The target is a YidB family protein from Alphaproteobacteria.

Target sequence: MGIFDGLVGNVLAALQGQQGEGVQPDALGQALNGALANTQFGSLEGVLSQLQSSGLGAQVASWLGQGNNLPISADQLREALGNEELQKLGTQLGIPMDQVSDILAKVLPPTVDQLSPNGTLAPPAGPTPG

Starting antibody Fv, with its heavy chain (HC) and light chain (LC) each numbered sequentially: VH: QVQLVQSGAEVKKPGASVKVSCKGSGYTYDFEITHWVRQAPGQRLEWIGEIILQGEATKYNQKFKGRVTLTVDISASTAYMELSSLRSEDTAVYYCARWSVSYKTGISEEIWGQGTLVTVSS VL: DVVMTQSPLSLPVTPGEPASISCRSSQSIPPRRPDKGVNWYLQKPGQSPQLLIYGISNRYSGVPDRFSGSGSGTDFTLKISRVEAEDVGVYYCMQGFQDPLTFGQGTKVEIK

Structure prediction before any mutation:
């Protein structure tokens, strides 16, 4: 948990708008991918695939493609990803369980957007299940 | 490699509608967006809108509000653009462009159709 | 809508010469959104557009390294370090930052 303590503080501060700086999108993306490795999704790509299969393809398209980003709600995340997996993410990121879907709803769209500069995802950070 | 093949040239009268098809062949990627763009003679390219091949999510340039409809036939890997209430100013070459990505490999590509000339004249 | 203004609109070149094309946006492209920045396309005579540069400075797969893109804020540039005969056509910039997506007027590059 030590390597994520600083990142968690920066994520929470950025989401609350209190300091407005200090959180870099690539560091946040690396932290999310690290936490996702301990979930059934395995990576940001796995999450995007799950969101798409859950009827949220428009949101994914807006983040990966051109133009304005569409928002995603905490309820949409909870329905698509499931409470068990969100709890794992919260634990890995040091986010309180009662806030995890709200925080991820705010953080996930800009993180995907910044990690896919032309709508092209980086190669998977690790092996997918299979 | 996917190739986009568009339907042939059309000549229409003002007030009519036109429906242009855009068919992909070869691989289907995990996620695909089809954009529609037009180019009037001697003019710049103009974005019309986009549609997700695997769903019905659409986004339109408001300039075409109420006149354009984008659809997809998923089983045929074919996107359609229908433009109604045609005017002489709609005379242009209409292109489809598909952006697609494989989640497993992270590979993406952008492929354009050959263009479809639509001529609107009395 | 974001207006993209290209200059020059016509650019005659000799093979082997460098070429530079400017594109100015009517609104600033935020630094945090370079992935939705500016694309460059080449349209050869009678052909559909082909992507050269995406996200301001990234070369699309298969595009020769003589093509490069740069810029920030409202000012963007496509450079061709040594023009070849196959590079003739009309070059368009496009902004992907904001809906609707918009293109510049085009810059016709010709061999003299």
């Amino acid at each position: 948990m030590g390597i994520f303590d600083g990142l968690v503080g920066n994520v929470l501060a950025a989401l609350q708008g209190q300091q407005g700086e200090g959180v870099q999108p690539d560091a946040l993306g690396q932290a999310l991918n690290g936490a996702l490795a301990n979930t059934q999704f395995g990576s940001l790509e796995g999450v995007l695939s799950q969101l798409q299969s859950s009827g949220l393809g428009a949101q994914v398209a807006s983040w990966l493609g051109q133009g304005n980003n569409l928002p995603i709600s905490a309820d949409q995340l909870r329905e698509a990803l499931g409470n068990e997996e969100l709890q794992k993410l919260g634990t890995q990121l040091g986010i309180p369980m009662d806030q995890v879907s709200d925080i991820l709803a705010k953080v996930l769209p800009p993180t995907v957007d910044q990690l896919s500069p032309n709508g092209t995802l980086a190669p998977p950070a690790g092996p997918t299940p299979g | 490699q996917v190739q986009l093949v568009q339907s042939g040239a059309e000549v229409k009268k003002p007030g009519a509608s036109v429906k242009v098809s855009c068919k992909g062949s070869g691989y289907t990627y995990d996620f695909e967006i089809t954009h529609w763009v037009r180019q009037a003679p001697g003019q710049r390219l103009e974005w019309i809108g986009e549609i997700i091949l695997q769903g019905e999510a659409t986004k339109y340039n408001q300039k075409f509000k109420g006149r354009v409809t984008l659809t997809v036939d998923i089983s045929a890997s074919t996107a359609y653009m229908e433009l109604s209430s045609l005017r002489s100013e709609d005379t242009a070459v209409y292109y489809c462009a598909r952006w697609s990505v494989s989640y497993k490999t992270g590979i993406s590509e952008e492929i354009w159709g050959q263009g479809t000339l639509v001529t609107v004249s009395s | 809508d974001v207006v993209m203004t290209q200059s020059p609109l016509s650019l005659p070149v000799t093979p082997g010469e460098p070429a530079s094309i400017s594109c100015r946006s009517s609104q600033s492209i935020p630094p945090r959104r370079p992935d939705k920045g500016v694309n460059w396309y080449l349209q050869k005579p009678g052909q559909s557009p082909q992507l050269l540069i995406y996200g301001i400075s990234n070369r699309y797969s298969g595009v020769p390294d003589r093509f490069s893109g740069s810029g920030s804020g409202t000012d963007f540039t496509l450079k061709i370090s040594r023009v070849e005969a196959e590079d003739v056509g009309v070059y368009y910039c496009m902004q992907g930052f904001q809906d609707p997506l918009t293109f510049g007027q085009g810059t016709k590059v010709e061999i003299k």

All structures and outcomes here are computed predictions, not measurements, and real binding may differ.

## Trial 1: HC Ile52

The first trial puts leucine in place of HC Ile52, a CDR-H2 residue resting against Gly57 and Ala61 in a target helix. The replacement is predicted to be neutral, so the starting design remains the baseline, the best design so far. Leucine touches the same two residues, and HC Trp99 and Val101 add contacts with target Gly65 and Gly119, respectively. Either aliphatic isomer appears able to cover this patch.

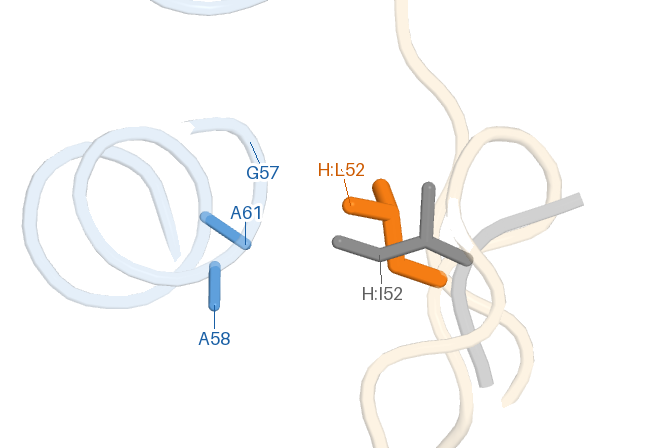
Leucine (orange) in place of HC Ile52 (gray), with target Gly57, Ala58 and Ala61 (blue). Each close-up shows one of several predicted models, with close polar atoms joined by dashes; some don't hold up in repeat predictions, and the text doesn't count them.

## Trial 2: HC Lys59

Tyrosine is tried in place of HC Lys59, which hydrogen-bonds from CDR-H2 to the backbone of target Gln66. Predicted affinity is lower, and lysine stays. The variant has no reliably modelled pose, but a rigid ring may be less able than a flexible amine to reach the backbone of this target loop.

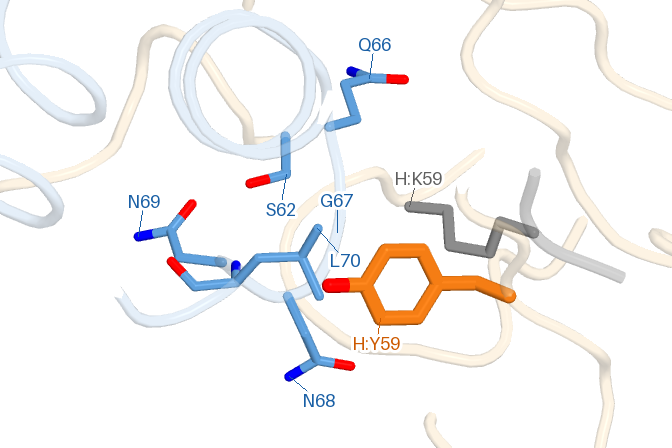
Tyrosine in place of HC Lys59, near target Gln66, Gly67 and Asn68.

## Trial 3: LC Asp99

In CDR-L3, LC Asp99 lies against target Gly67 and hydrogen-bonds to target Asn68 through both its backbone and its side chain. Glycine in place of Asp99 is predicted to destabilize the complex and is not kept. Its contacts are uncertain, though glycine necessarily gives up the side-chain bond and may also loosen the binder loop.

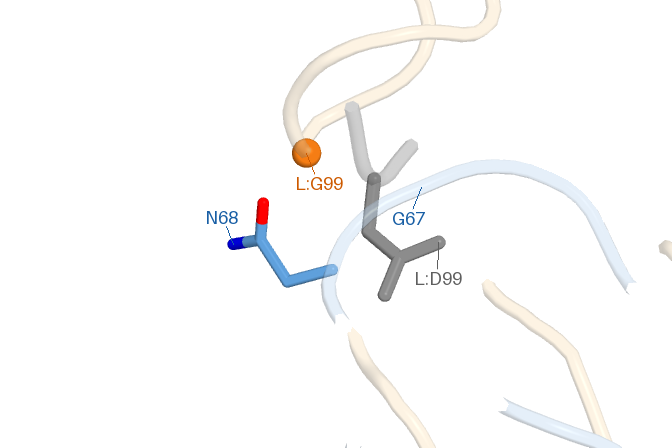
Glycine in place of LC Asp99, with target Gly67 and Asn68.

## Trial 4: LC Lys36

This trial places glutamate in place of LC Lys36 in CDR-L1. The lysine hydrogen-bonds to target Asn69 and the backbones of target Ser62, Gly65 and Gly67, and lies against target Asp113 in a salt bridge. The result is a predicted loss, leaving the baseline unchanged. No dependable pose emerges, but a carboxylate cannot donate hydrogen bonds to backbone carbonyls and would probably repel Asp113.

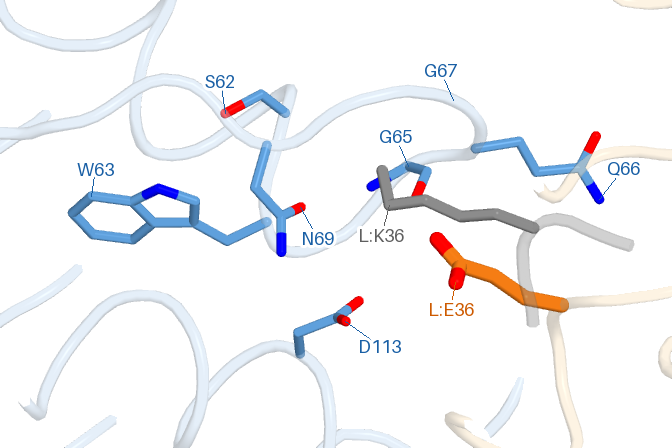
Glutamate in place of LC Lys36, among target Ser62, Gly65, Gly67, Asn69 and Asp113.

## Trial 5: HC Tyr103

HC Tyr103, in CDR-H3, contacts target Leu48, Ser49 and Leu64 and hydrogen-bonds to target Gln52. Glutamate in its place is predicted to be deleterious and is set aside. The variant cannot be positioned with confidence; a plausible cost is a charge beside two leucines where a ring had covered them.

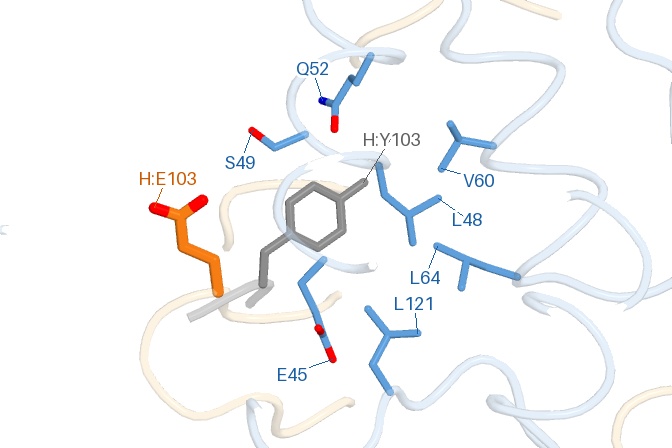
Glutamate in place of HC Tyr103, overlaid on the baseline pose with target Leu48, Ser49, Gln52 and Leu64.

## Trial 6: LC Lys36

Aspartate goes in place of LC Lys36, the residue linking target Asp113 to the target loop around Gly65. Predicted affinity is lower, and lysine is retained. The bound arrangement is again unresolved. The losses with both acids suggest that the difficulty lies in charge and missing hydrogen-bond donors more than in length.

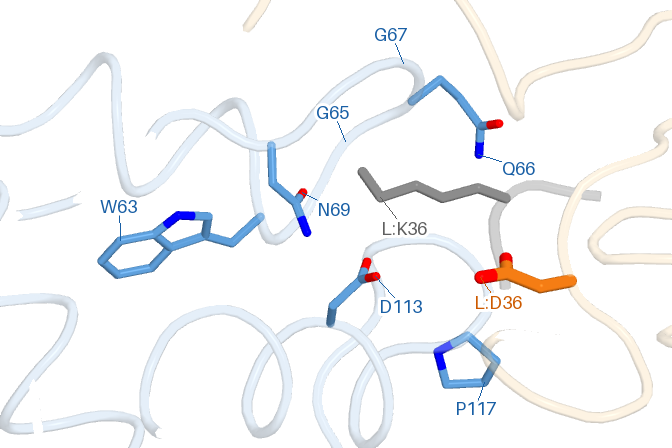
Aspartate in place of LC Lys36, overlaid on the baseline pose with target Gly65, Gly67, Asn69 and Asp113.

## Trial 7: LC Arg32

LC Arg32, in CDR-L1, only grazes target Gln114. With asparagine in its place, predicted affinity is essentially unchanged, and the baseline stands. The pose shifts, and the asparagine backbone hydrogen-bonds to Gln114. Since that bond needs no particular side chain, neither residue seems to contribute much through its own.

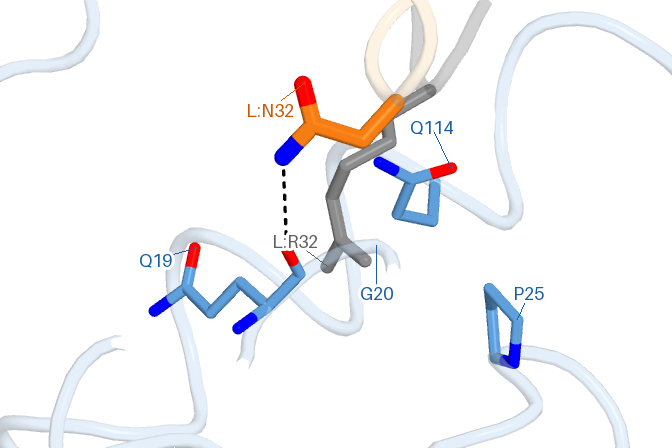
Asparagine in place of LC Arg32, with target Pro25 and Gln114.

## Trial 8: LC Asp99

Glutamine is tested in place of LC Asp99, whose carboxylate bonds to the backbone of target Asn68. The replacement brings a predicted loss and is dropped. Without a trustworthy pose the cause is conjectural, but a longer, neutral side chain may not reproduce the geometry or strength of that bond.

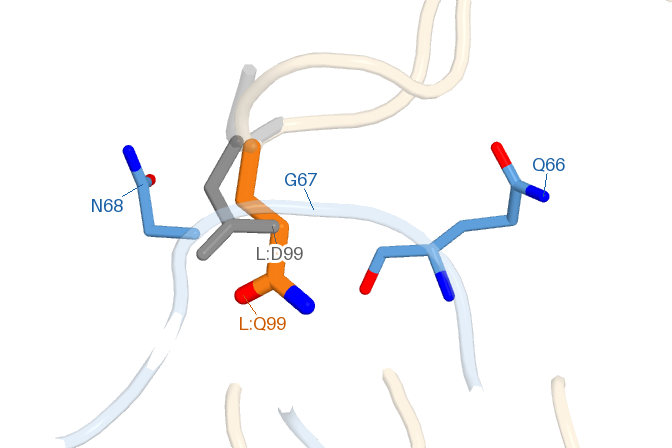
Glutamine in place of LC Asp99, overlaid on the baseline pose with target Gln66, Gly67 and Asn68.

## Trial 9: HC Phe31

In CDR-H1, HC Phe31 covers the helical target residues Gln52, Val60 and Ala61. Histidine in its place is predicted to destabilize the complex, so phenylalanine remains. The new contacts cannot be assigned reliably. A smaller, more polar ring is probably a poorer partner for the valine and alanine.

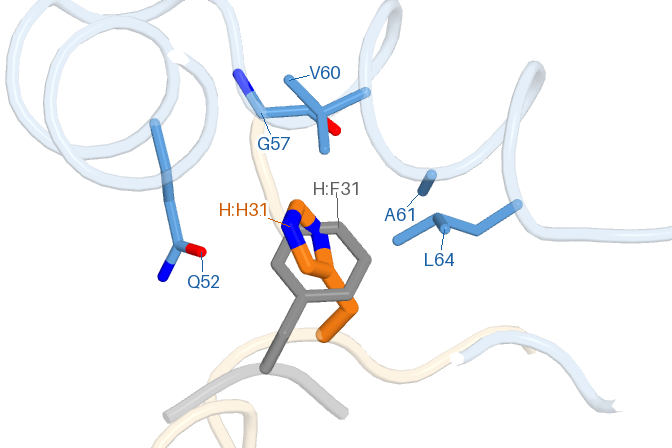
Histidine in place of HC Phe31, with target Gln52, Val60 and Ala61.

## Trial 10: HC Ala57

This trial puts glycine in place of HC Ala57, a CDR-H2 residue that sits against target Ala58. The change is predicted to be neutral and is not carried forward. Glycine hardly reaches Ala58, which suggests that the methyl contact is worth little in this pose.

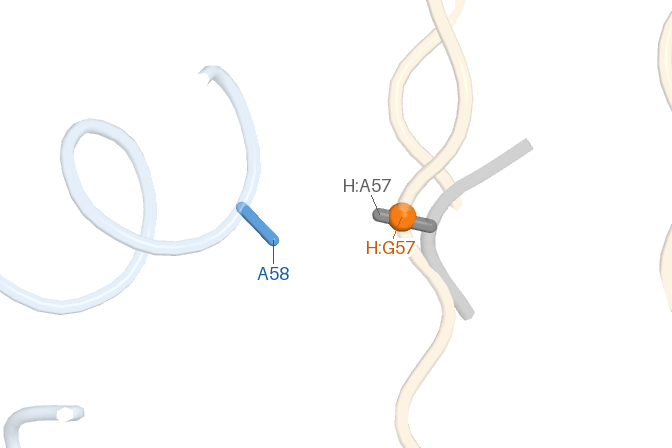
Glycine in place of HC Ala57, with target Ala58.

## Trial 11: LC Asp99

Threonine is tried in place of LC Asp99, the partner of target Gly67 and Asn68. It is predicted to be deleterious, and aspartate stays. No convincing pose is obtained. With glycine, glutamine and threonine all disfavored, the position appears to need a short carboxylate, and not merely a small or polar residue.

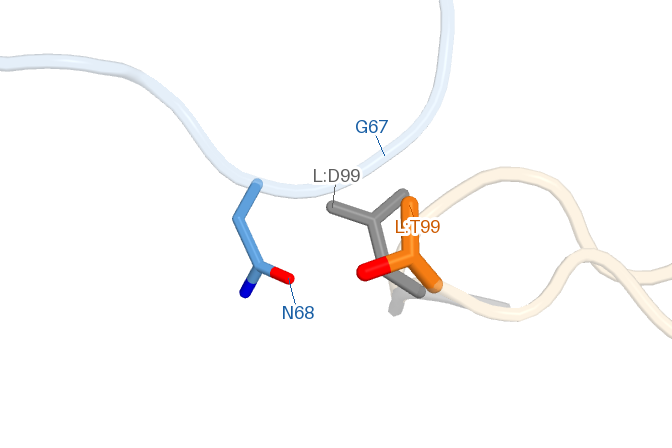
Threonine in place of LC Asp99, overlaid on the baseline pose with target Gly67 and Asn68.

## Trial 12: LC Asp35

LC Asp35, in CDR-L1, touches target Asp113, Ser116 and Pro117, with its charge close to that of Asp113. With asparagine in its place, predicted affinity is far higher, and this variant becomes the baseline.

The pose shifts: LC Asn35 hydrogen-bonds to the backbone of target Leu64 and lies against target Gly65, while LC Pro34 now meets target Ser116 and Pro117. The amide preserves the size of aspartate but removes its charge and supplies a hydrogen-bond donor. Relief of repulsion probably contributes, although its share cannot be separated from that of the new contacts.

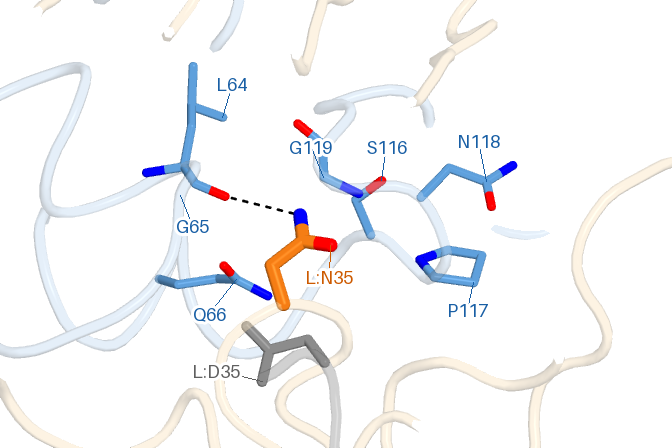
Asparagine in place of LC Asp35, with target Leu64, Gly65, Ser116 and Pro117.

## Trial 13: HC Ala57

In the new baseline, HC Ala57 makes only glancing contact with target Ala58. Valine in its place is predicted to be beneficial and joins LC Asn35 in the baseline.

Valine packs against Ala58, plausibly because its branched nonpolar side chain spans a gap that alanine and glycine leave open. Elsewhere, HC Gln54 gains contact with target Gly57, and LC Arg32 with target Pro25. HC Lys59 loses its bond to the target Gln66 backbone, so that particular bond appears dispensable here.

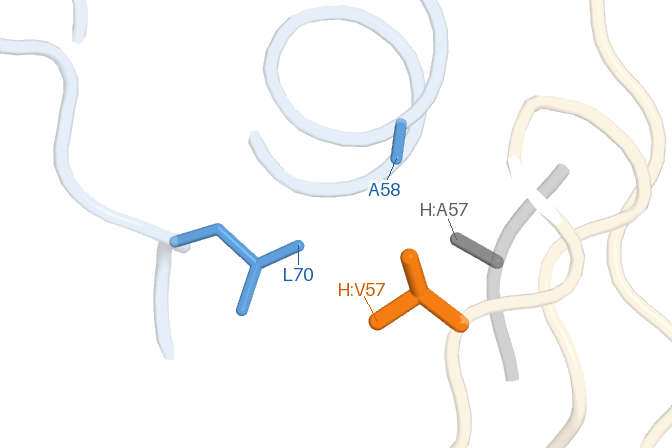
Valine in place of HC Ala57, with target Ala58 and Leu70.

## Trial 14: HC Tyr103

Leucine goes in place of HC Tyr103, which in the current baseline touches target Glu45, Ser49 and Leu121 and no longer bonds to target Gln52. The replacement is predicted to stabilize the complex and is kept.

Leucine retains the contacts with Ser49 and Leu121 and exchanges Glu45 for target Leu48. LC Lys36 also gains contact with target Trp63, while LC Arg33 loses its packing against target Asp113. Together with the predicted loss for glutamate on the earlier baseline, this suggests that the patch rewards nonpolar packing without requiring an aromatic ring.

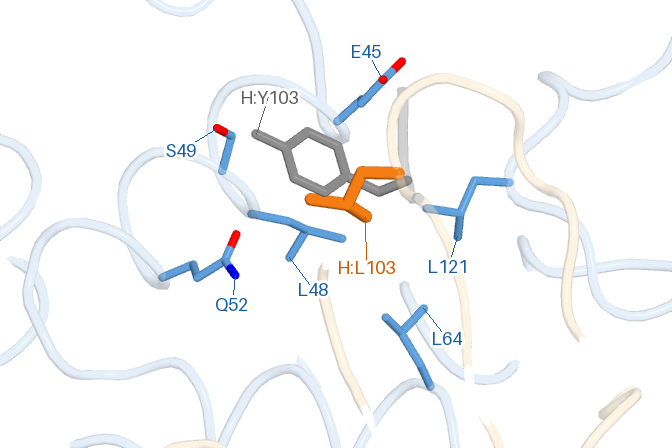
Leucine in place of HC Tyr103, with target Glu45, Leu48, Ser49 and Leu121.

## What the predictions favor

The best design of the series combines LC Asn35, HC Val57 and HC Leu103. Its interface is confidently modelled, and its predicted affinity is far higher than that of the starting design.

Its sequence: VH: QVQLVQSGAEVKKPGASVKVSCKGSGYTYDFEITHWVRQAPGQRLEWIGEIILQGEVTKYNQKFKGRVTLTVDISASTAYMELSSLRSEDTAVYYCARWSVSLKTGISEEIWGQGTLVTVSS VL: DVVMTQSPLSLPVTPGEPASISCRSSQSIPPRRPNKGVNWYLQKPGQSPQLLIYGISNRYSGVPDRFSGSGSGTDFTLKISRVEAEDVGVYYCMQGFQDPLTFGQGTKVEIK

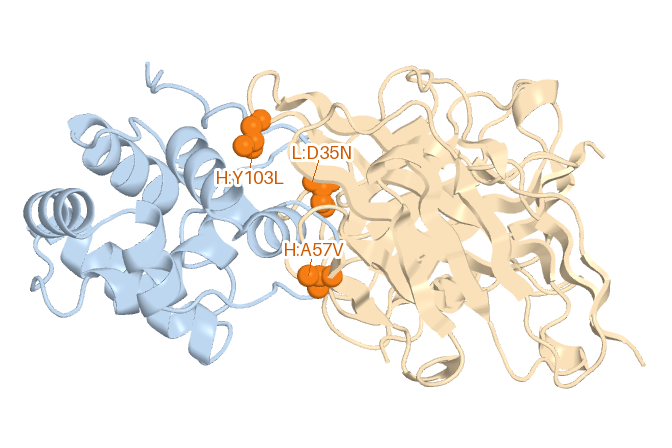
The whole final complex, with the target pale blue, the binder pale orange and the side chains of LC Asn35, HC Val57 and HC Leu103 as orange spheres.

Against the target helices, the predictions favor nonpolar HC side chains: phenylalanine at HC 31 over target Val60, Ala61 and Leu64, valine at HC 57 against target Ala58, and leucine at HC 103 beside target Leu48 and Leu121. HC Ile33 and Trp99 also pack in this region, though neither is varied. On the starting design, HC 52 accepts isoleucine or leucine about equally.

Along the target loop from Gly65 to Asn69, they favor specific polar partners. Lysine at LC 36 donates hydrogen bonds to the loop and pairs with target Asp113, while aspartate at LC 99 and lysine at HC 59 both engage the target Asn68 backbone in the final model. At LC 35, a neutral amide that can bond to the target Leu64 backbone is preferred.

The predictions disfavor acidic residues at LC 35 or 36, near target Asp113, as well as glutamate at HC 103, histidine at HC 31, tyrosine at HC 59 and every tested replacement of LC Asp99.